The target is a DUF5615 family PIN-like protein from Longimicrobium sp. (possibly just one domain of it). The binding site combines loops and helices, with many charged and polar side chains.

Target sequence: MRVLLDEQIDQRLRKRFGDEFEVRAVLEVGWAGLKNGALLRAAEREYDVFVTMDRGIPHQQNIPNFQLGIVVVRAKSNRFVDLSLLVPQIEAALRVSKPGTVVYASADGPA

The starting design is a helical, 74-residue minibinder: MSYKEQVKAIIKIIKKTPKAPLQEAIGFLRFLRRLANKYPKIQENPDYKLAVERLSKRTIRLHEQEEREEKLLQ

Modelled complex:
Amino acid sequence: MRVLLDEQIDQRLRKRFGDEFEVRAVLEVGWAGLKNGALLRAAEREYDVFVTMDRGIPHQQNIPNFQLGIVVVRAKSNRFVDLSLLVPQIEAALRVSKPGTVVYASADGPA
Amino acid sequence: MSYKEQVKAIIKIIKKTPKAPLQEAIGFLRFLRRLANKYPKIQENPDYKLAVERLSKRTIRLHEQEEREEKLLQ
């Protein structure tokens, strides 16, 4: 499963996922600065799931029109310590993610 | 926000980028994305492109620095 982490997610998180996930970051692939629609169109061509903390994306974009799953992370902060605690919940969200859908990952577990 | 005001904010970010800590650099990238979402024409502006490039490199460099420091503590 090919996973793209949004720019606000600490890139160190890339190495915290199980081997079934091929994880890269927006910053390392050179897609920072793209508006949301362009970013999602670029991501759907090369990735299966986009992981973000931007809660506006599901409301601003017609997600069912993309061949890309969206996982929205609800953490206390974007600091590495807070995000790393949620890796199990993010992995659970990734496993149930489907193209054109939004799944939330938070401390309260998958839902 | 006028185009001139957008460019002014971008130039201010460029000036701050060399010394921005990780969280501030990420905050500037988020601001630039919000700007592009609201005013898509700004993506073609040379200062916008420069700010994005410098912030991206700054953030990657800070991440690599923290990784190296973690390895030295092993």

Every structure and change in binding here is predicted rather than measured. Each design makes one substitution in the incumbent, the best binder so far.

## Gln43Arg

The binder's Gln43 rests against target Lys35 and hydrogen-bonds to its backbone. Does Gln43Arg undermine the incumbent?

Yes, predicted binding weakens. Arginine loses the hydrogen bond and only grazes target residues 33 to 35, perhaps repelled by Lys35's positive charge.

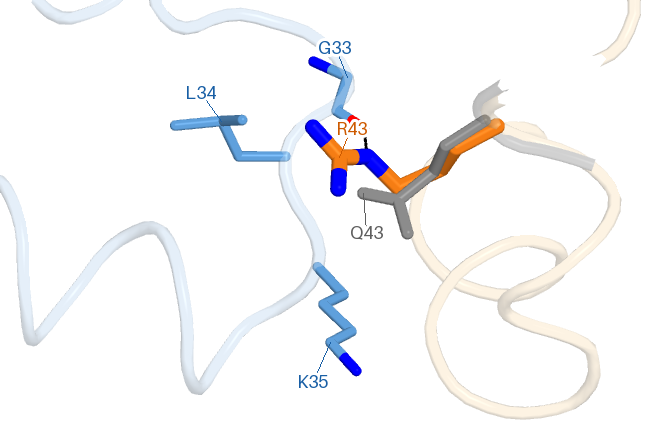
Gln43Arg beside target Gly33, Leu34 and Lys35, with the old side chain gray, the new one orange and target residues blue. Here and below, any dashes link polar atoms that lie close in one sampled model; only those that persist from model to model count as bonds in the text.

## Arg33Asn

The binder's Arg33 forms salt bridges with target Asp6 and Glu7. Would Arg33Asn be a step backward?

Yes, a large one in the prediction. No reliable pose emerges, probably because short, neutral asparagine cannot replace arginine's long, charged side chain.

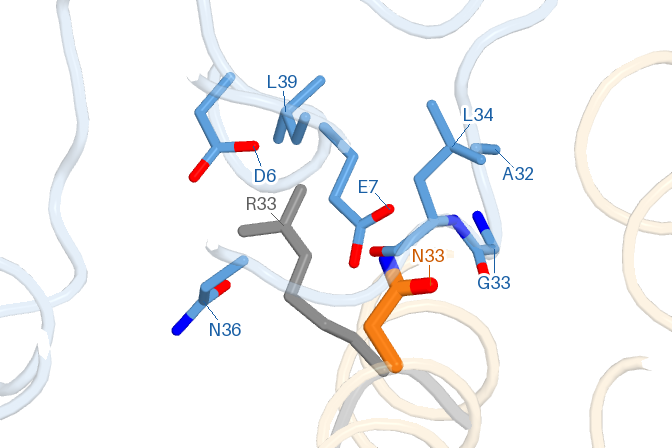
Arg33Asn, overlaid on the incumbent's pose, near target Asp6 and Glu7.

## Thr59Leu

The binder's Thr59 leans on target Leu27. What happens with Thr59Leu?

Predicted binding decreases. Leucine still meets Leu27, while binder Leu29 gains contact with target Glu7 and binder Arg33 pairs with target Asp54. These contacts do not explain the decline.

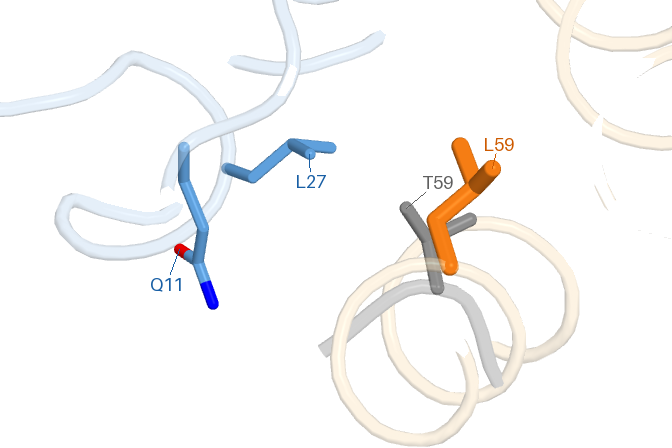
Thr59Leu with target Gln11 and Leu27.

## Asn37Leu

The binder's Asn37 touches target Lys35 and Asn36, hydrogen-bonding to the latter's backbone. Is Asn37Leu bad news?

Yes, predicted binding is far worse, and the pose becomes uncertain. Leucine's side chain cannot hydrogen-bond, which likely matters against exposed backbone.

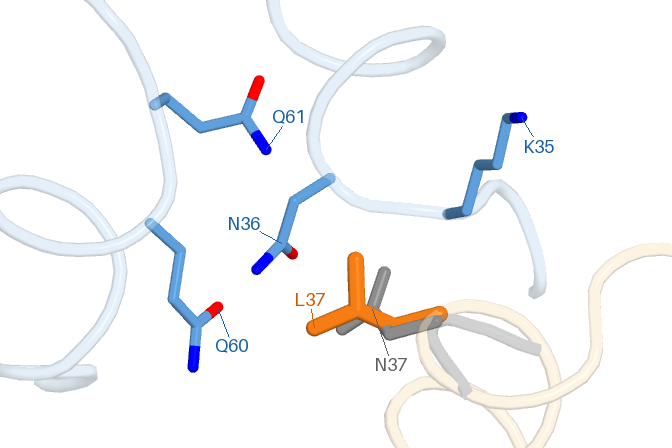
Asn37Leu, overlaid on the incumbent's pose, near target Lys35 and Asn36.

## Ala36Thr

The binder's Ala36 nestles against target Lys35. Does Ala36Thr undercut what already works?

Yes, severely, according to the prediction. The binder has no dependable placement; branched threonine may crowd a spot sized for a methyl group.

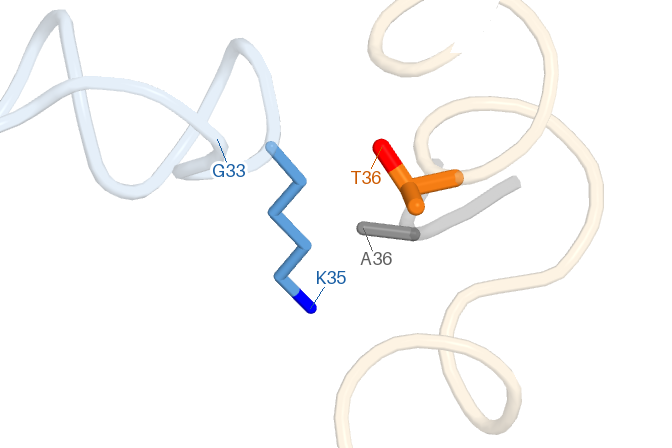
Ala36Thr with target Gly33 and Lys35.

## Asn37Asp

Would Asn37Asp, at the binder's contact with target Lys35 and Asn36, be a setback?

Yes, modelled binding worsens. Aspartate keeps those contacts, and both it and binder Arg33 add hydrogen bonds to target Asn36. However, binder Ala36 and Gln43 lose hold of Lys35, which may outweigh the gains.

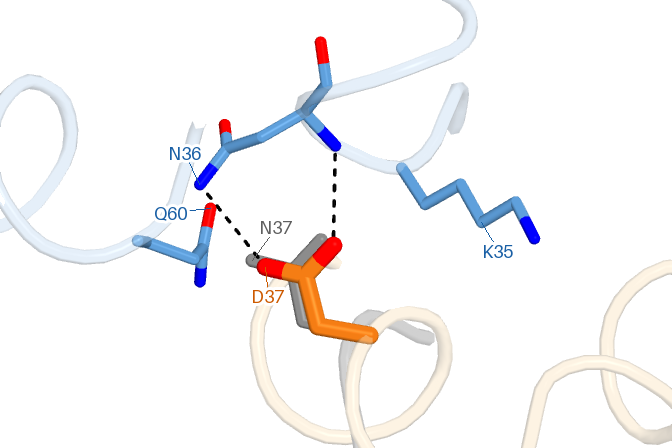
Asn37Asp with target Lys35 and Asn36.

## Arg33Glu

What happens when Arg33Glu reverses the binder charge that pairs with target Asp6 and Glu7?

Predicted binding falls sharply, leaving no trustworthy pose. Beyond losing arginine's interactions, glutamate probably repels the two acids.

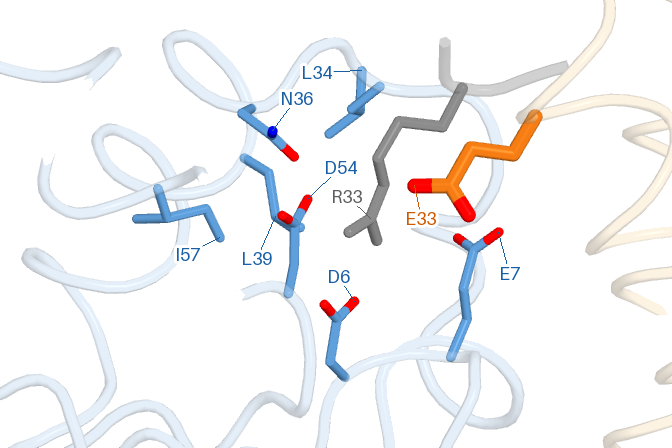
Arg33Glu with target Asp6, Glu7 and Asp54.

## Ile60Lys

The binder's Ile60 sits against target Leu27. Does Ile60Lys spell trouble?

Yes, computed binding is much weaker. Lysine makes no lasting contact with the target, suggesting that Leu27 needs a nonpolar partner here.

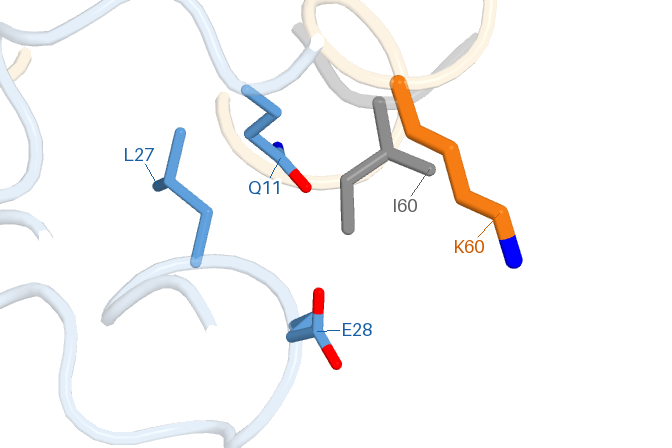
Ile60Lys with target Gln11, Leu27 and Glu28.

## Val52Leu

The binder's Val52 lies against target Ala32 and Gly33. Does Val52Leu undermine that fit?

Yes, predicted binding suffers greatly, and the pose is in doubt. Both side chains are hydrophobic, so leucine's extra length or different branching is the likely problem.

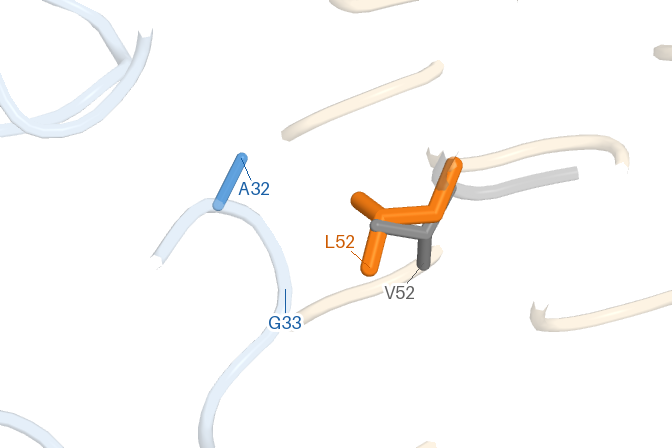
Val52Leu with target Ala32 and Gly33.

## Arg33Lys

Would Arg33Lys, which keeps the binder's positive charge opposite target Asp6 and Glu7, lose ground?

Yes, a great deal in the prediction. Yet lysine retains both salt bridges, touches target Leu34, Lys35 and Asn36, and hydrogen-bonds to the last. Binder Glu66 also no longer sits close to the like-charged target Asp10. These contacts leave the loss unexplained, though arginine's flat guanidinium group may offer a fit that charge alone cannot.

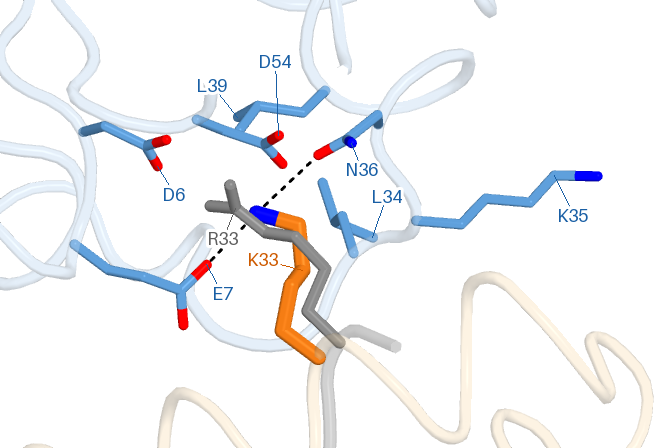
Arg33Lys with target Asp6, Glu7, Leu34, Lys35 and Asn36.

## Leu29Glu

The binder's Leu29 only brushes target Glu7, Leu27 and Ala32. What follows from Leu29Glu?

Predicted binding drops steeply, with no convincing pose. Glutamate may repel Glu7, or leucine may be needed to support the binder's own fold.

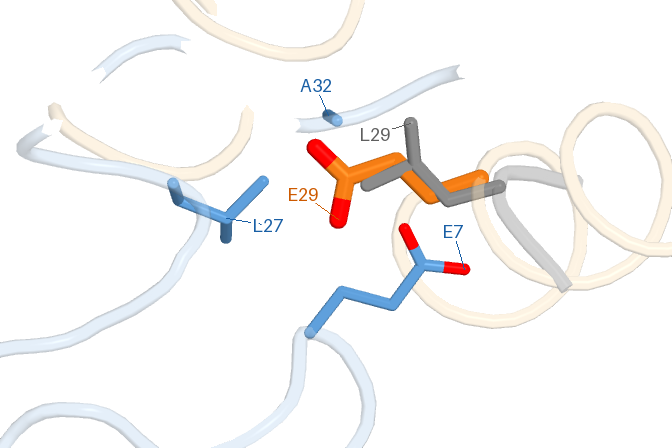
Leu29Glu, overlaid on the incumbent's pose, near target Glu7, Leu27 and Ala32.

## Arg33Val

Is Arg33Val, at the binder's salt bridges to target Asp6 and Glu7, unwelcome?

Yes, modelled binding is far poorer and the placement unreliable. Valine presumably lacks the reach and hydrogen-bonding tip that arginine presents to these acids.

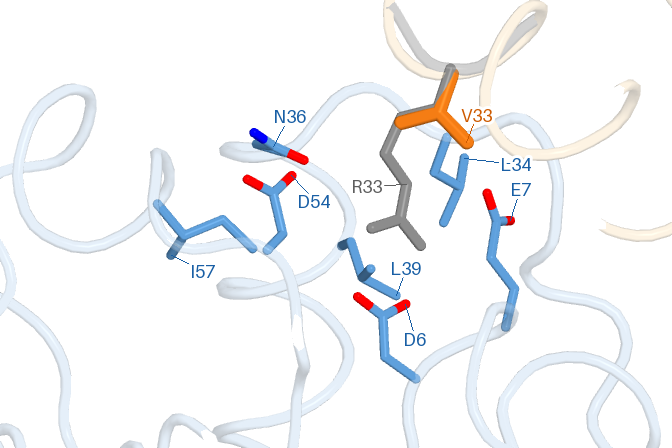
Arg33Val, overlaid on the incumbent's pose, near target Asp6 and Glu7.

## Tyr48Leu

The binder's Tyr48 covers target Gly33 and hydrogen-bonds to its backbone. Does Tyr48Leu erode the incumbent's hold?

Yes, the predicted loss is large, and no clear pose remains. Glycine leaves its backbone accessible, which probably suits tyrosine's flat ring and hydroxyl; leucine has neither.

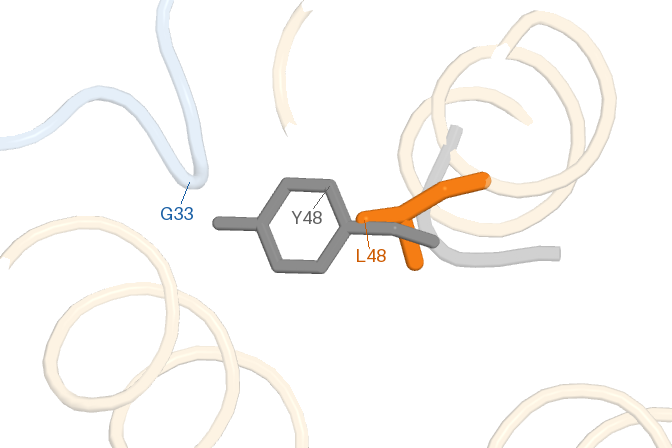
Tyr48Leu with target Gly33.

## Gln23Asn

The binder's Gln23 hydrogen-bonds to target Asn78 and touches Arg79. Would Gln23Asn be a step backward?

Yes, predicted binding worsens. Asparagine holds no stable target contact; one carbon shorter, it apparently cannot span the gap.

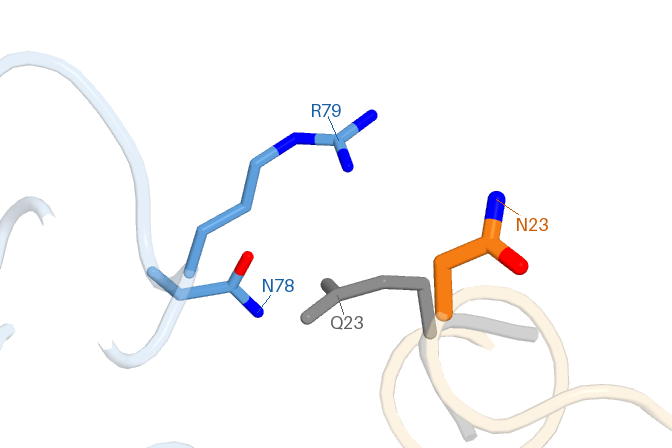
Gln23Asn with target Asn78 and Arg79.

## Pro21Lys

The binder's Pro21 lies in a loop and has no persistent target contact. What does Pro21Lys do?

Predicted binding increases, and this design becomes the incumbent. Lysine makes no persistent contact either, so any explanation is indirect, perhaps a more flexible loop or a change in overall charge.

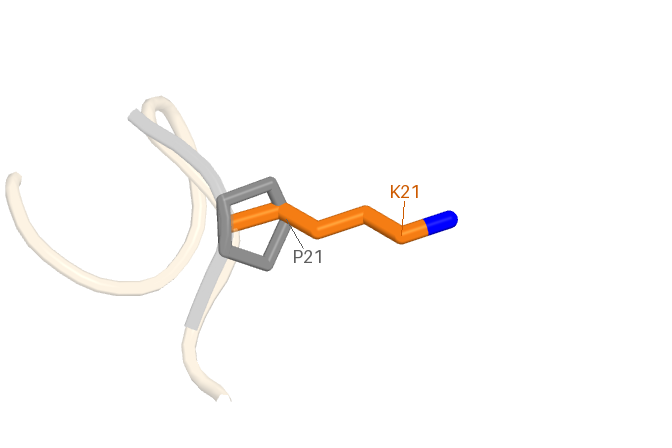
Pro21Lys, with no target residue close enough to be drawn.

## Ser56Thr

The binder's Ser56 just skims target Leu27 and Ala32. Is Ser56Thr bad news?

No, the prediction is good news, and the substitution joins Pro21Lys in the incumbent. Threonine settles against Leu27, its extra methyl group probably filling a small gap.

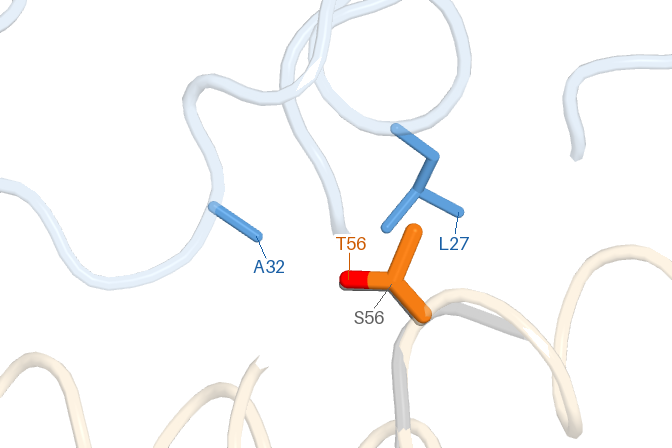
Ser56Thr with target Leu27 and Ala32.

## Glu66Asp

The binder's Glu66 forms a salt bridge with target Arg12 but lies near the like-charged Asp10. Does Glu66Asp undermine the incumbent?

No, it keeps pace in the prediction, and the incumbent retains Glu66. Aspartate preserves the salt bridge and avoids Asp10, suggesting that this repulsion costs little.

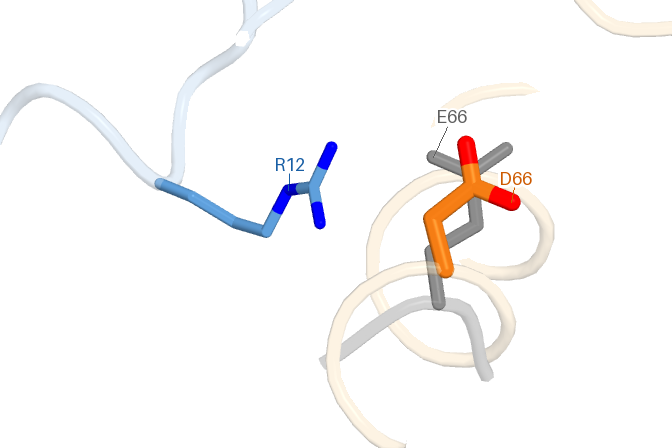
Glu66Asp with target Arg12.

## His63Gln

In the incumbent, His63 touches target Asp10 and Gln11. Would His63Gln be a setback?

No, it is a predicted step forward, and the incumbent takes it on. Glutamine touches only Asp10. A flexible amide may suit this polar patch better than a ring, but the contacts do not show why.

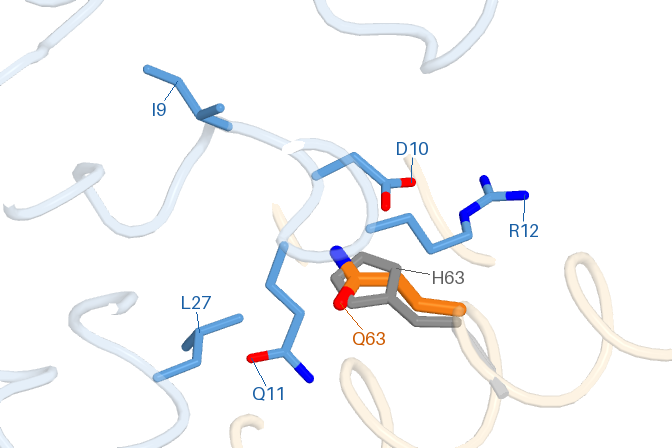
His63Gln with target Asp10, Gln11 and Arg12.

## Thr56Gln

The incumbent's Thr56 rests on target Leu27. What happens with Thr56Gln?

Predicted binding decreases, so threonine stays. Glutamine keeps Leu27, reaches target Gly30 and Ala32, and hydrogen-bonds to Ala32's backbone. The added contacts do not account for the decline; a compact side chain may simply fit better.

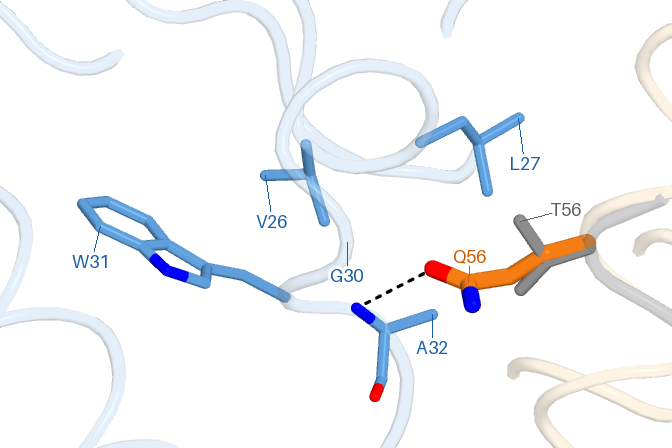
Thr56Gln with target Leu27, Gly30 and Ala32.

## What the target wants

The best design carries Pro21Lys + Ser56Thr + His63Gln. It is predicted to bind far better than the starting design, with a confidently modelled interface.

Final sequence: MSYKEQVKAIIKIIKKTPKAKLQEAIGFLRFLRRLANKYPKIQENPDYKLAVERLTKRTIRLQEQEEREEKLLQ

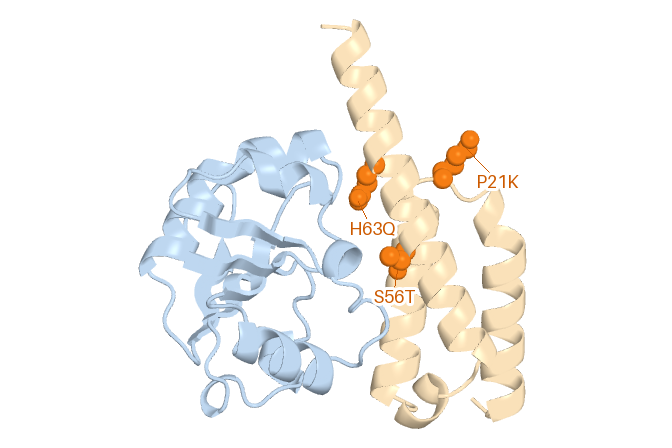
The final complex, with the target pale blue, the binder pale orange and the side chains of Pro21Lys + Ser56Thr + His63Gln as orange spheres.

The predictions favor arginine at binder position 33, facing target Asp6 and Glu7; even lysine is a poor replacement. Along the target's loop from Ala32 to Lys35 and the adjoining Asn36, they favor a close fit from the binder's small Ala36 and Val52, with backbone hydrogen bonds from Asn37, Gln43 and Tyr48.

Around target Leu27, the preferred binder residues are threonine at 56 and 59 and nonpolar isoleucine at 60, with Leu29 kept nearby. Toward the edges, the predictions favor glutamine at 23, long enough to reach target Asn78, glutamine at 63, and lysine in the loop at 21. Either acid at 66 serves target Arg12. The binder's Glu67 and Glu70 also pair with the target's Lys15 and Arg12, respectively, and its Ile26 meets target Gln8, though these positions are untested.

The predictions argue against extra bulk at binder positions 36, 52 and 59, charge at 29, 37, 43 and 60, and leucine in place of the hydrogen-bonding side chains at 37 and 48. They also warn against choosing a side chain just because it makes more contacts.